Side-chain substitutions in a minibinder against a thioredoxin-related protein

A surface that mixes acids, bases and nonpolar groups poses a chemical problem: a binder must displace water from it while compensating the polar groups it covers. The site considered here, on a thioredoxin-related protein from Bacteroidota, had glutamates and alanines along a helix, flanked by loops bearing arginine, glutamine and phenylalanine. All structures and effects on binding below came from computation, not from laboratory measurement.

Target sequence: MKAILLILLLGAYVSASAQQWVSDYDAALQTAAEEDKAVVLVFSGSDWCAPCIKLDRDIWQDASFQERAAKAFVFYRADFPRKKENQLSEALAEKNAQLAERYNQRGAFPLVVVLNPEGEVLGQTGYKKLSPTEYLEILESFVP

Starting sequence of the 64-residue binder: DRERKKEELKKAAREFNFGGDIERNMILKLIEEEEDLKKIKILIRQIAVGKFEFLLKVKKILEA

Predicted structure:
């Protein structure tokens, strides 16, 4: 009896954790529609793109950025790894390639695209040597 | 047919101007090492993002 109550309390604690990166693009659009948020679609080369790695270290991993950005944005990362040990599943690689054909035709890395829940572009930007607060203000400026 | 398509893909990669040798060399190595044409297509699309003219040629070779 008492052990069951402890499991329920732990279950509630775990469910309060939110991930920065939504694992499925279509789910990211659906969540954005349900919560009245925009989607941030990030094109990254996690194992070869130095400015992508800097953007991740300096902005995406900042705890204050994550907390504040989650109020207005749902984040999806379209990664394009080049090392064999980092290969994505065929389905995920195919999806990310389709996103690049639609939203990153010039092949820019990094590219940060802000979308409405219908997948329409509201604005885009790249790596900027800015504080997390300044970078978030840029992303927020694209949302009407 | 697979070997013919792989040779055509290698020729296309040698001839295209990627703006440097890194992507070309990765694509040539990939074509050499991988036998599954579907997987080759997926991996080329990961490496050659934004090279529309090259990717169109790859699609035509594989669909021929």

In the starting model, the binder's second helix met target R82, with E23 forming a salt bridge and M26 lying against it. On the third helix, I42 rested on target E90, R45 paired with target E94 and E101, and Q46 lay against target F80. In the following loop, V49 contacted target F80, G107 and F109. Target residues are always labelled as such, and all others are the binder's. The parent sequence means the best design at the time each mutant was made.

G50L, placed in the starting sequence, shifted predicted binding unfavorably. The loop glycine had grazed target Q105, R106 and G107, and the mutant could not be placed reliably on the target. Glycine has no side chain and allows unusual backbone angles, so leucine may have crowded the target's loop or strained the binder's.

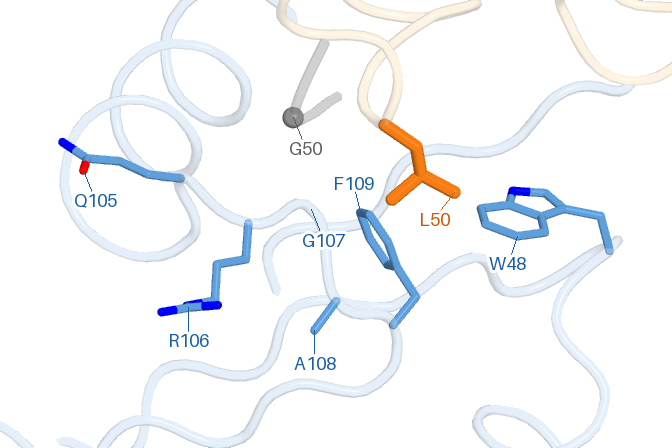
G50L near target Q105, R106 and G107, with the old residue in gray, the new one in orange and the target's residues in blue. In every panel, a dashed line is a polar contact in that particular model; the description keeps to bonds found in a majority of the models.

Relative to the parent sequence, L43R made the predicted interaction stronger. Leucine on the third helix had only brushed target Q87, whereas arginine lay against it and hydrogen-bonded to the backbone of target R82. A long hydrogen-bond donor seemed to suit this polar spot, although Q46 lost its bond to the backbone of target P81. L43R was carried forward.

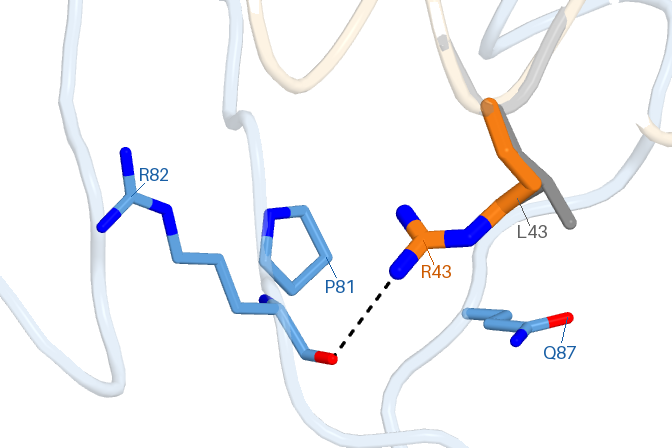
L43R beside target P81, R82 and Q87.

For M26R, E33K, K38E and I42S together, predicted binding was sharply down, with no dependable model of the complex. M26R put a positive charge by target R82, K38E put a negative one near target E90, and I42S shrank the side chain resting on that glutamate. Any of these could have hurt, while E33 had made no lasting contact.

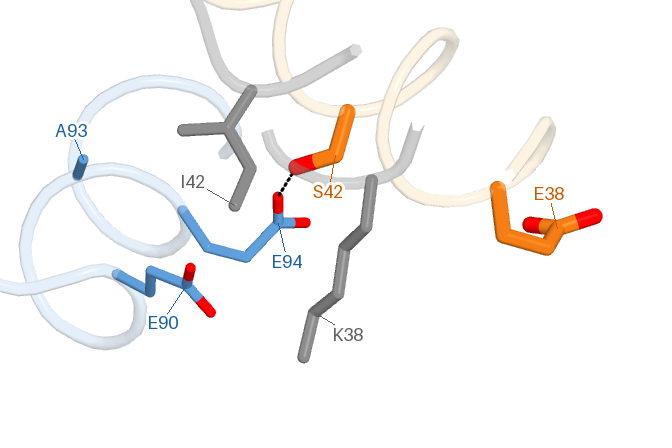
I42S and K38E beside target E90, A93 and E94.

The affinity of the mutant with K39Y, I42K, R43N and G50I was predicted to sink far below the parent's. Its position on the target was uncertain. Asparagine may have been too short to keep the contacts of R43, and isoleucine too bulky for position 50, but neither effect could be separated from the changes at 39 and 42, near target E90.

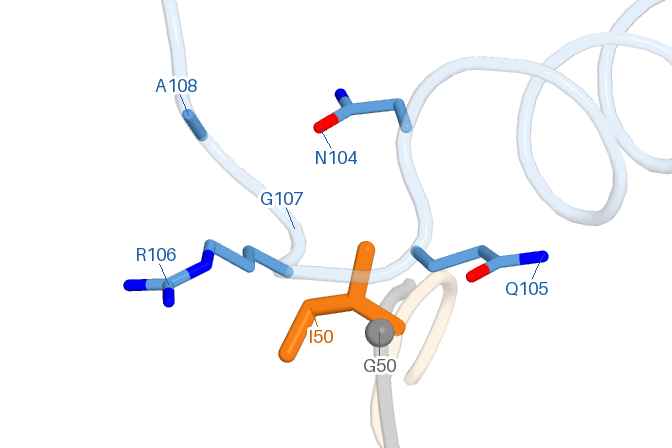
G50I, laid onto the earlier design's pose, beside target N104 through A108.

The complex bearing I22L, M26I, K39V and I42M was computed to be looser than the parent's. Positions 22 and 26 had faced target R82, and 39 and 42 had faced target E90. Most of these swaps preserved nonpolar character, so shape or the lost lysine charge may have mattered, but there was no trustworthy structure to settle it.

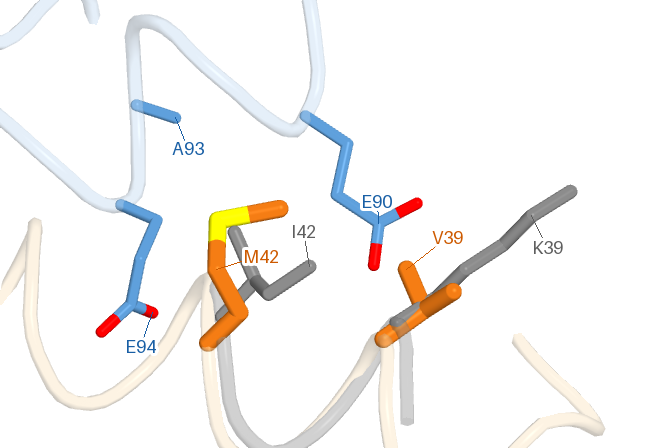
I42M and K39V beside target E90, A93 and E94.

The R45I substitution enhanced predicted affinity. In the parent, arginine had covered target A97 and formed a salt bridge with target E101. Isoleucine instead settled against target A93, while K41 gained salt bridges to target E90 and E94, and I42 reached target Q87. Exposed salt bridges compete with water, so nonpolar contact and new pairings nearby plausibly outweighed the loss. R45I joined the parent sequence.

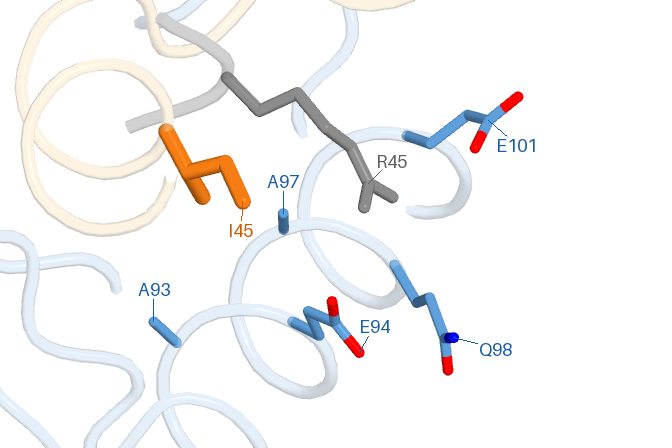
R45I beside target A93, E94, A97 and E101.

I42L, placed in this parent, shifted predicted binding very unfavorably. Isoleucine had rested on target Q87 and E90, and the leucine mutant found no convincing fit. The two are isomers that branch at different carbons, which suggested that the interface, as then arranged, was sensitive to shape at position 42.

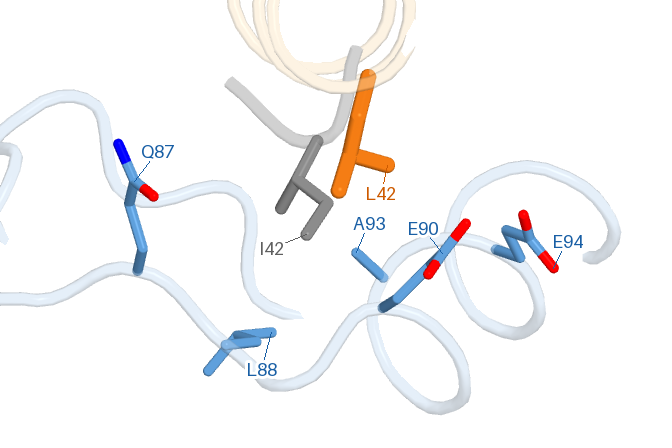
I42L beside target Q87, E90, A93 and E94.

Relative to the parent sequence, I22E, M26L, I45R and F52Q together made the modelled interaction stronger. E22 formed a salt bridge with target R82, which isoleucine had hardly reached, and L26 kept methionine's contact there. The restored R45 left target A93 to cover target A97 and pair with target E94 and E101. On the fourth helix, Q52 exchanged phenylalanine's contacts with target E101 and Q105 for a hydrogen bond to the latter's backbone.

Elsewhere, R43 gained a hydrogen bond to target Q87, while K41 lost its salt bridges and I42 its contact with target Q87. Better matching of polar groups may explain the net gain, though no single substitution could be credited. All four were carried forward.

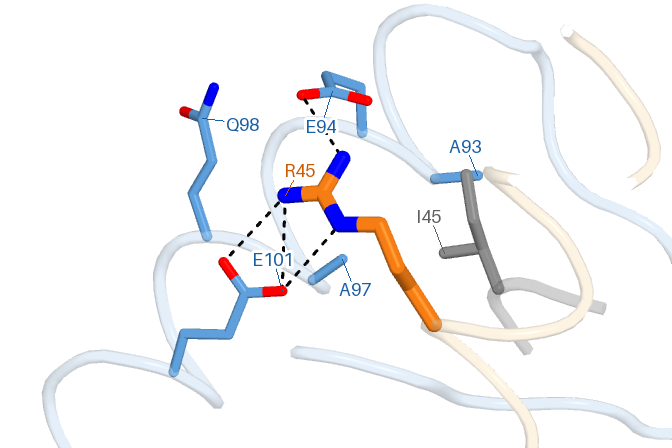
I45R beside target A93, E94, A97 and E101.

With I31L, K41E, G50F and Q52P, predicted binding was far down, and no bound arrangement could be trusted. I31 and K41 had no persistent contacts in this parent. Suspicion therefore fell more on the ring introduced at 50, beside the target's loop, and on proline at 52, which removed the side chain able to bond to target Q105.

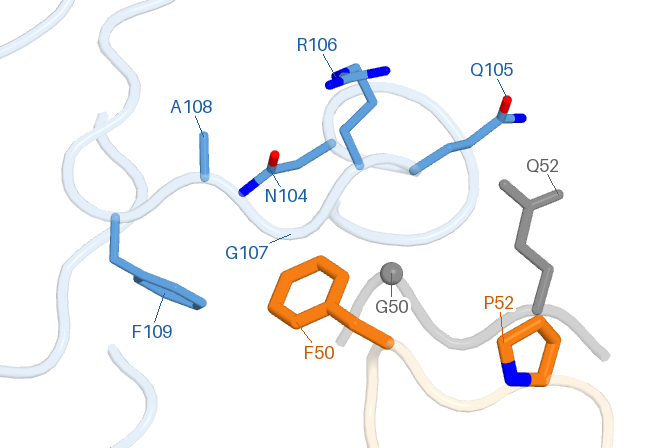
G50F and Q52P beside target N104 through F109.

The V49M mutant's predicted affinity sank far below the parent's. Valine had nestled against the rings of target F80 and F109, and methionine left the complex poorly defined. Both are nonpolar, so the longer, more flexible chain probably fitted this patch badly.

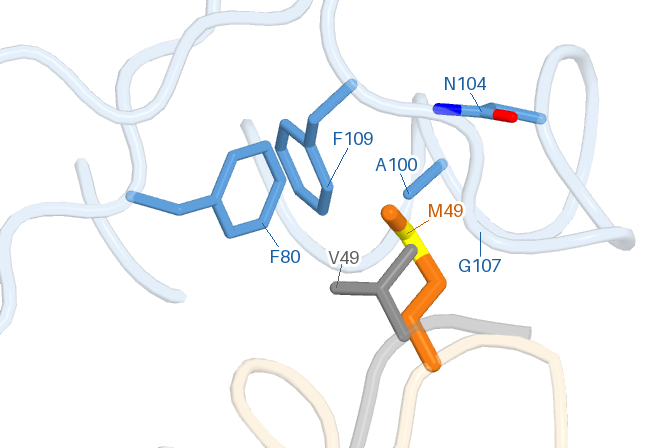
V49M beside target F80, A100 and F109.

The complex bearing V49I was predicted to be looser than the parent's. Isoleucine kept both aromatic contacts and added target A100, but R45 lost contact with target A97 and Q52 lost its bond to target Q105. Even one extra carbon may have nudged the neighbors out of place, showing how a local gain can carry a cost elsewhere.

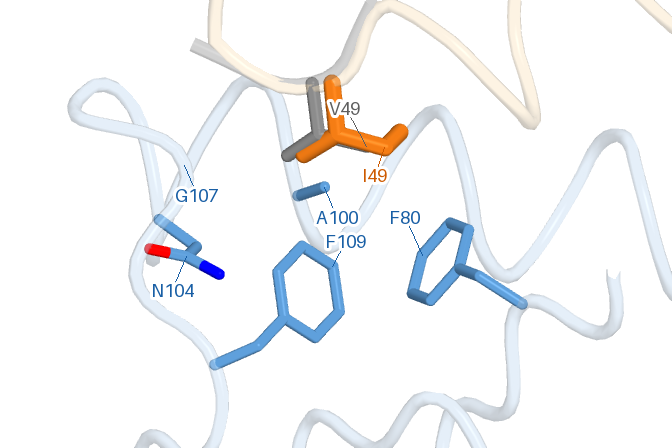
V49I beside target F80, A100 and F109.

Combining L26W, R43T, R45Y and L55H greatly reduced predicted affinity and left no credible docking. The mutant gave up the arginines that had engaged target Q87, E94 and E101, and put a large ring by target R82. These were likelier causes than the change at 55, which had no regular contact with the target.

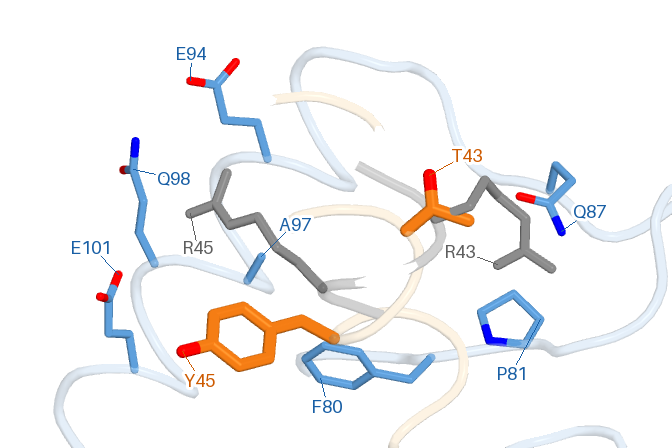
R45Y and R43T beside target Q87, E94, A97 and E101.

K38E, G50F, Q52P and E63S, placed in the parent sequence, shifted computed binding very unfavorably. K38 by now formed a salt bridge with target E90, so reversing its charge could have turned attraction into repulsion. G50F and Q52P again altered the region facing the target's loop, while E63 had no stable contact. Without a reliable structure, the causes stayed entangled.

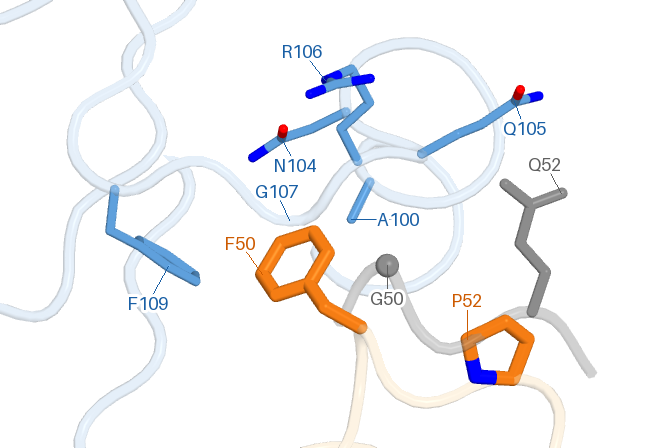
G50F and Q52P beside target N104, Q105, R106 and G107.

Relative to the parent sequence, R43K made the predicted interaction weaker. Arginine had both lain against target Q87 and hydrogen-bonded to it, whereas lysine held no consistent contact. Since the charge was unchanged, the reach and flat, hydrogen-bonding guanidinium group of arginine were probably what counted.

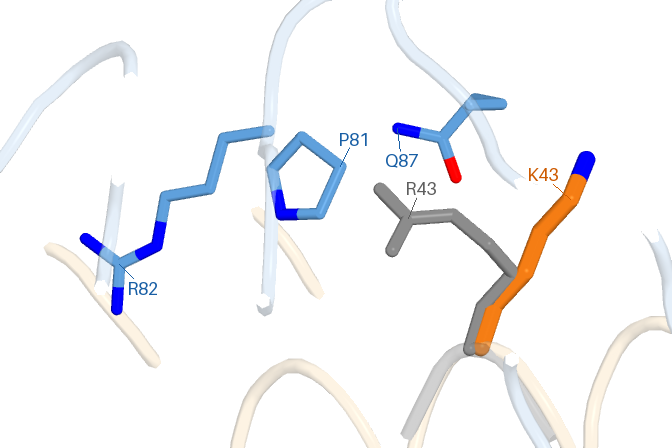
R43K beside target P81, R82 and Q87.

For L26D, predicted binding was steeply down. An acid beside target R82 might seem attractive, but aspartate lost leucine's contact and formed no salt bridge in return. Q52 also lost its bond to target Q105. Position 26 apparently served as a nonpolar surface for the target's arginine to lie on, which leucine or methionine could supply.

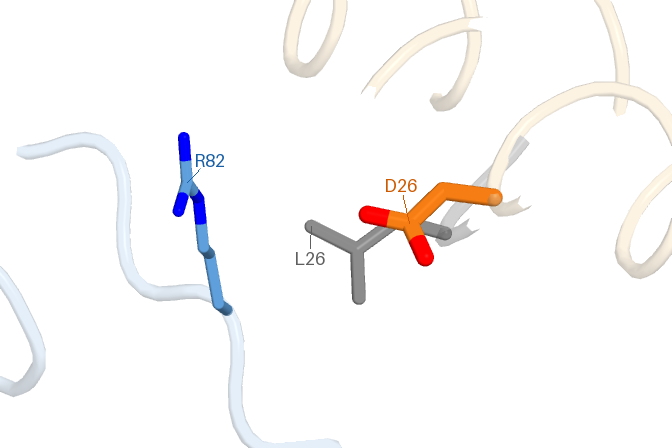
L26D beside target R82.

The expected affinity of the mutant with E15D, L26R, K38E and G50P fell far below the parent's, and its placement was unresolved. Like charges were introduced near target R82 and E90, and rigid proline replaced the loop glycine. Each was a plausible liability, more so than shortening E15, which had no enduring contact from the first helix.

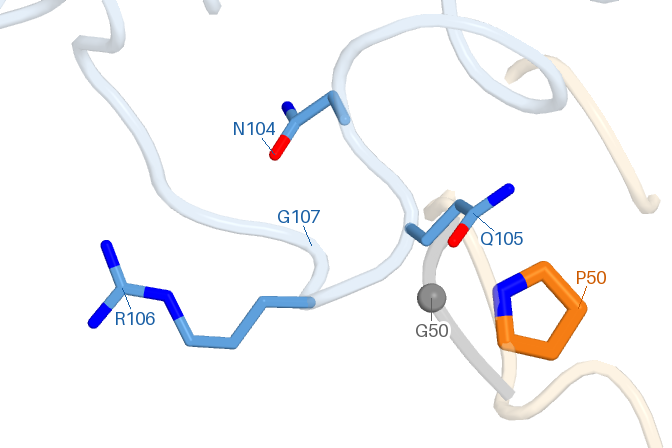
G50P beside target N104, Q105, R106 and G107.

The complex bearing R45K was predicted to be about as tight as the parent's. Lysine reproduced the salt bridges to target E94 and E101 and the contact with target A97. In contrast to position 43, either long, positive side chain seemed to serve here. The parent kept arginine.

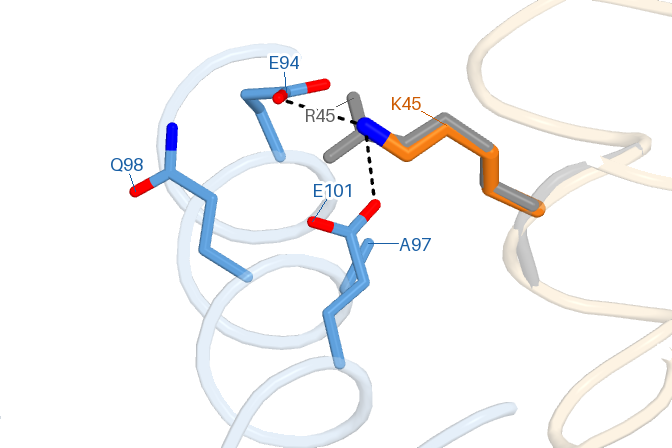
R45K beside target E94, A97 and E101.

The I42L substitution, made in the current parent, greatly enhanced predicted affinity. Isoleucine had rested only on target E90, whereas leucine also reached target A93 and E94, apparently fitting the helix surface more fully. The same substitution had fared very badly in a parent that differed at 22, 26, 45 and 52. Position 45, one helical turn away, was a plausible source of the reversal, but no mutant isolated it. I42L was carried forward.

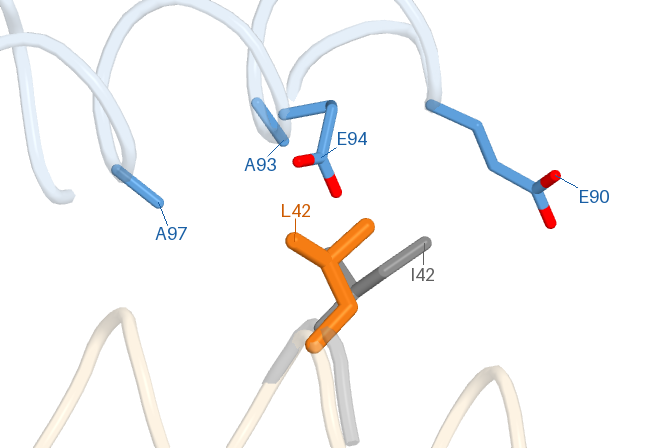
I42L beside target E90, A93, E94 and A97.

R45Y, placed in that parent, shifted predicted binding very unfavorably. Tyrosine leaned on target E101 but lost the salt bridges and the contact with target A97, and V49 lost a contact with target A100. Because uncharged isoleucine had earlier been favored here, the rigid ring's poor fit may have mattered alongside the missing charge.

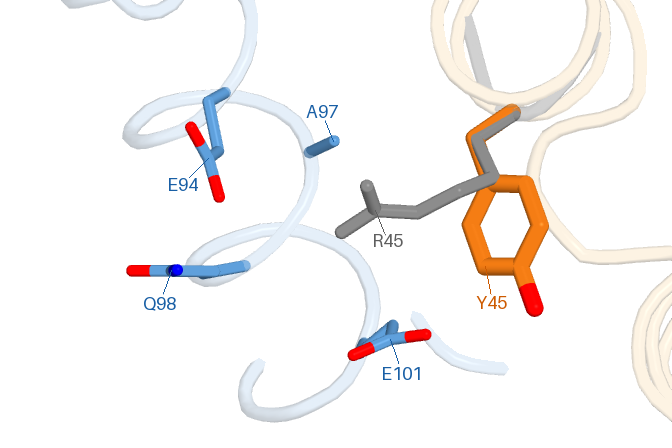
R45Y beside target E94, A97 and E101.

The best design overall carried I22E, M26L, I42L, L43R and F52Q. It was predicted to bind far better than the starting sequence, and its interface was modelled with confidence.

Final sequence: DRERKKEELKKAAREFNFGGDEERNLILKLIEEEEDLKKIKLRIRQIAVGKQEFLLKVKKILEA

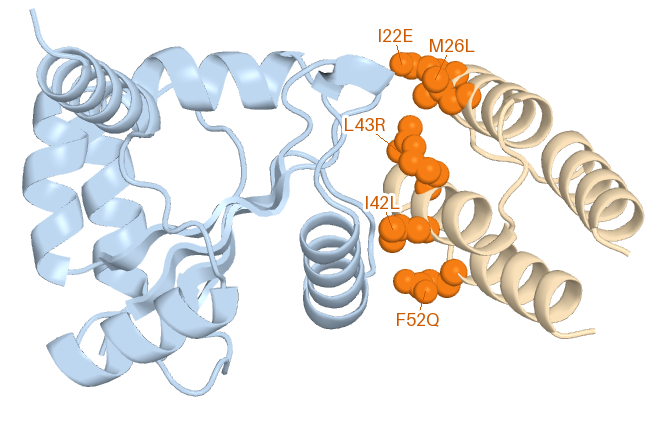
The whole final complex, with the target in pale blue, the binder in pale orange and side chains that differ from the start as orange spheres.

The predictions favored a binder that met target R82 with acids at 22 and 23 and a nonpolar leucine at 26. Along the target's acidic helix, they favored leucine at 42 with arginine or lysine at 45. The choice at 42 depended on context, since isoleucine was preferred there in an earlier parent with isoleucine at 45. Target Q87 was best served by arginine at 43, and target F80 and F109 by a compact valine at 49. Q46 against target F80 and Q52 at the backbone of target Q105 completed the interface, though neither was tested alone.

The predictions also favored keeping glycine at 50 and avoiding larger side chains at 49, aspartate at 26, lysine at 43 and tyrosine at 45. Placing like charges near target R82 or E90, or proline at 52, looked unfavorable too, although that evidence came only from mutants with several substitutions.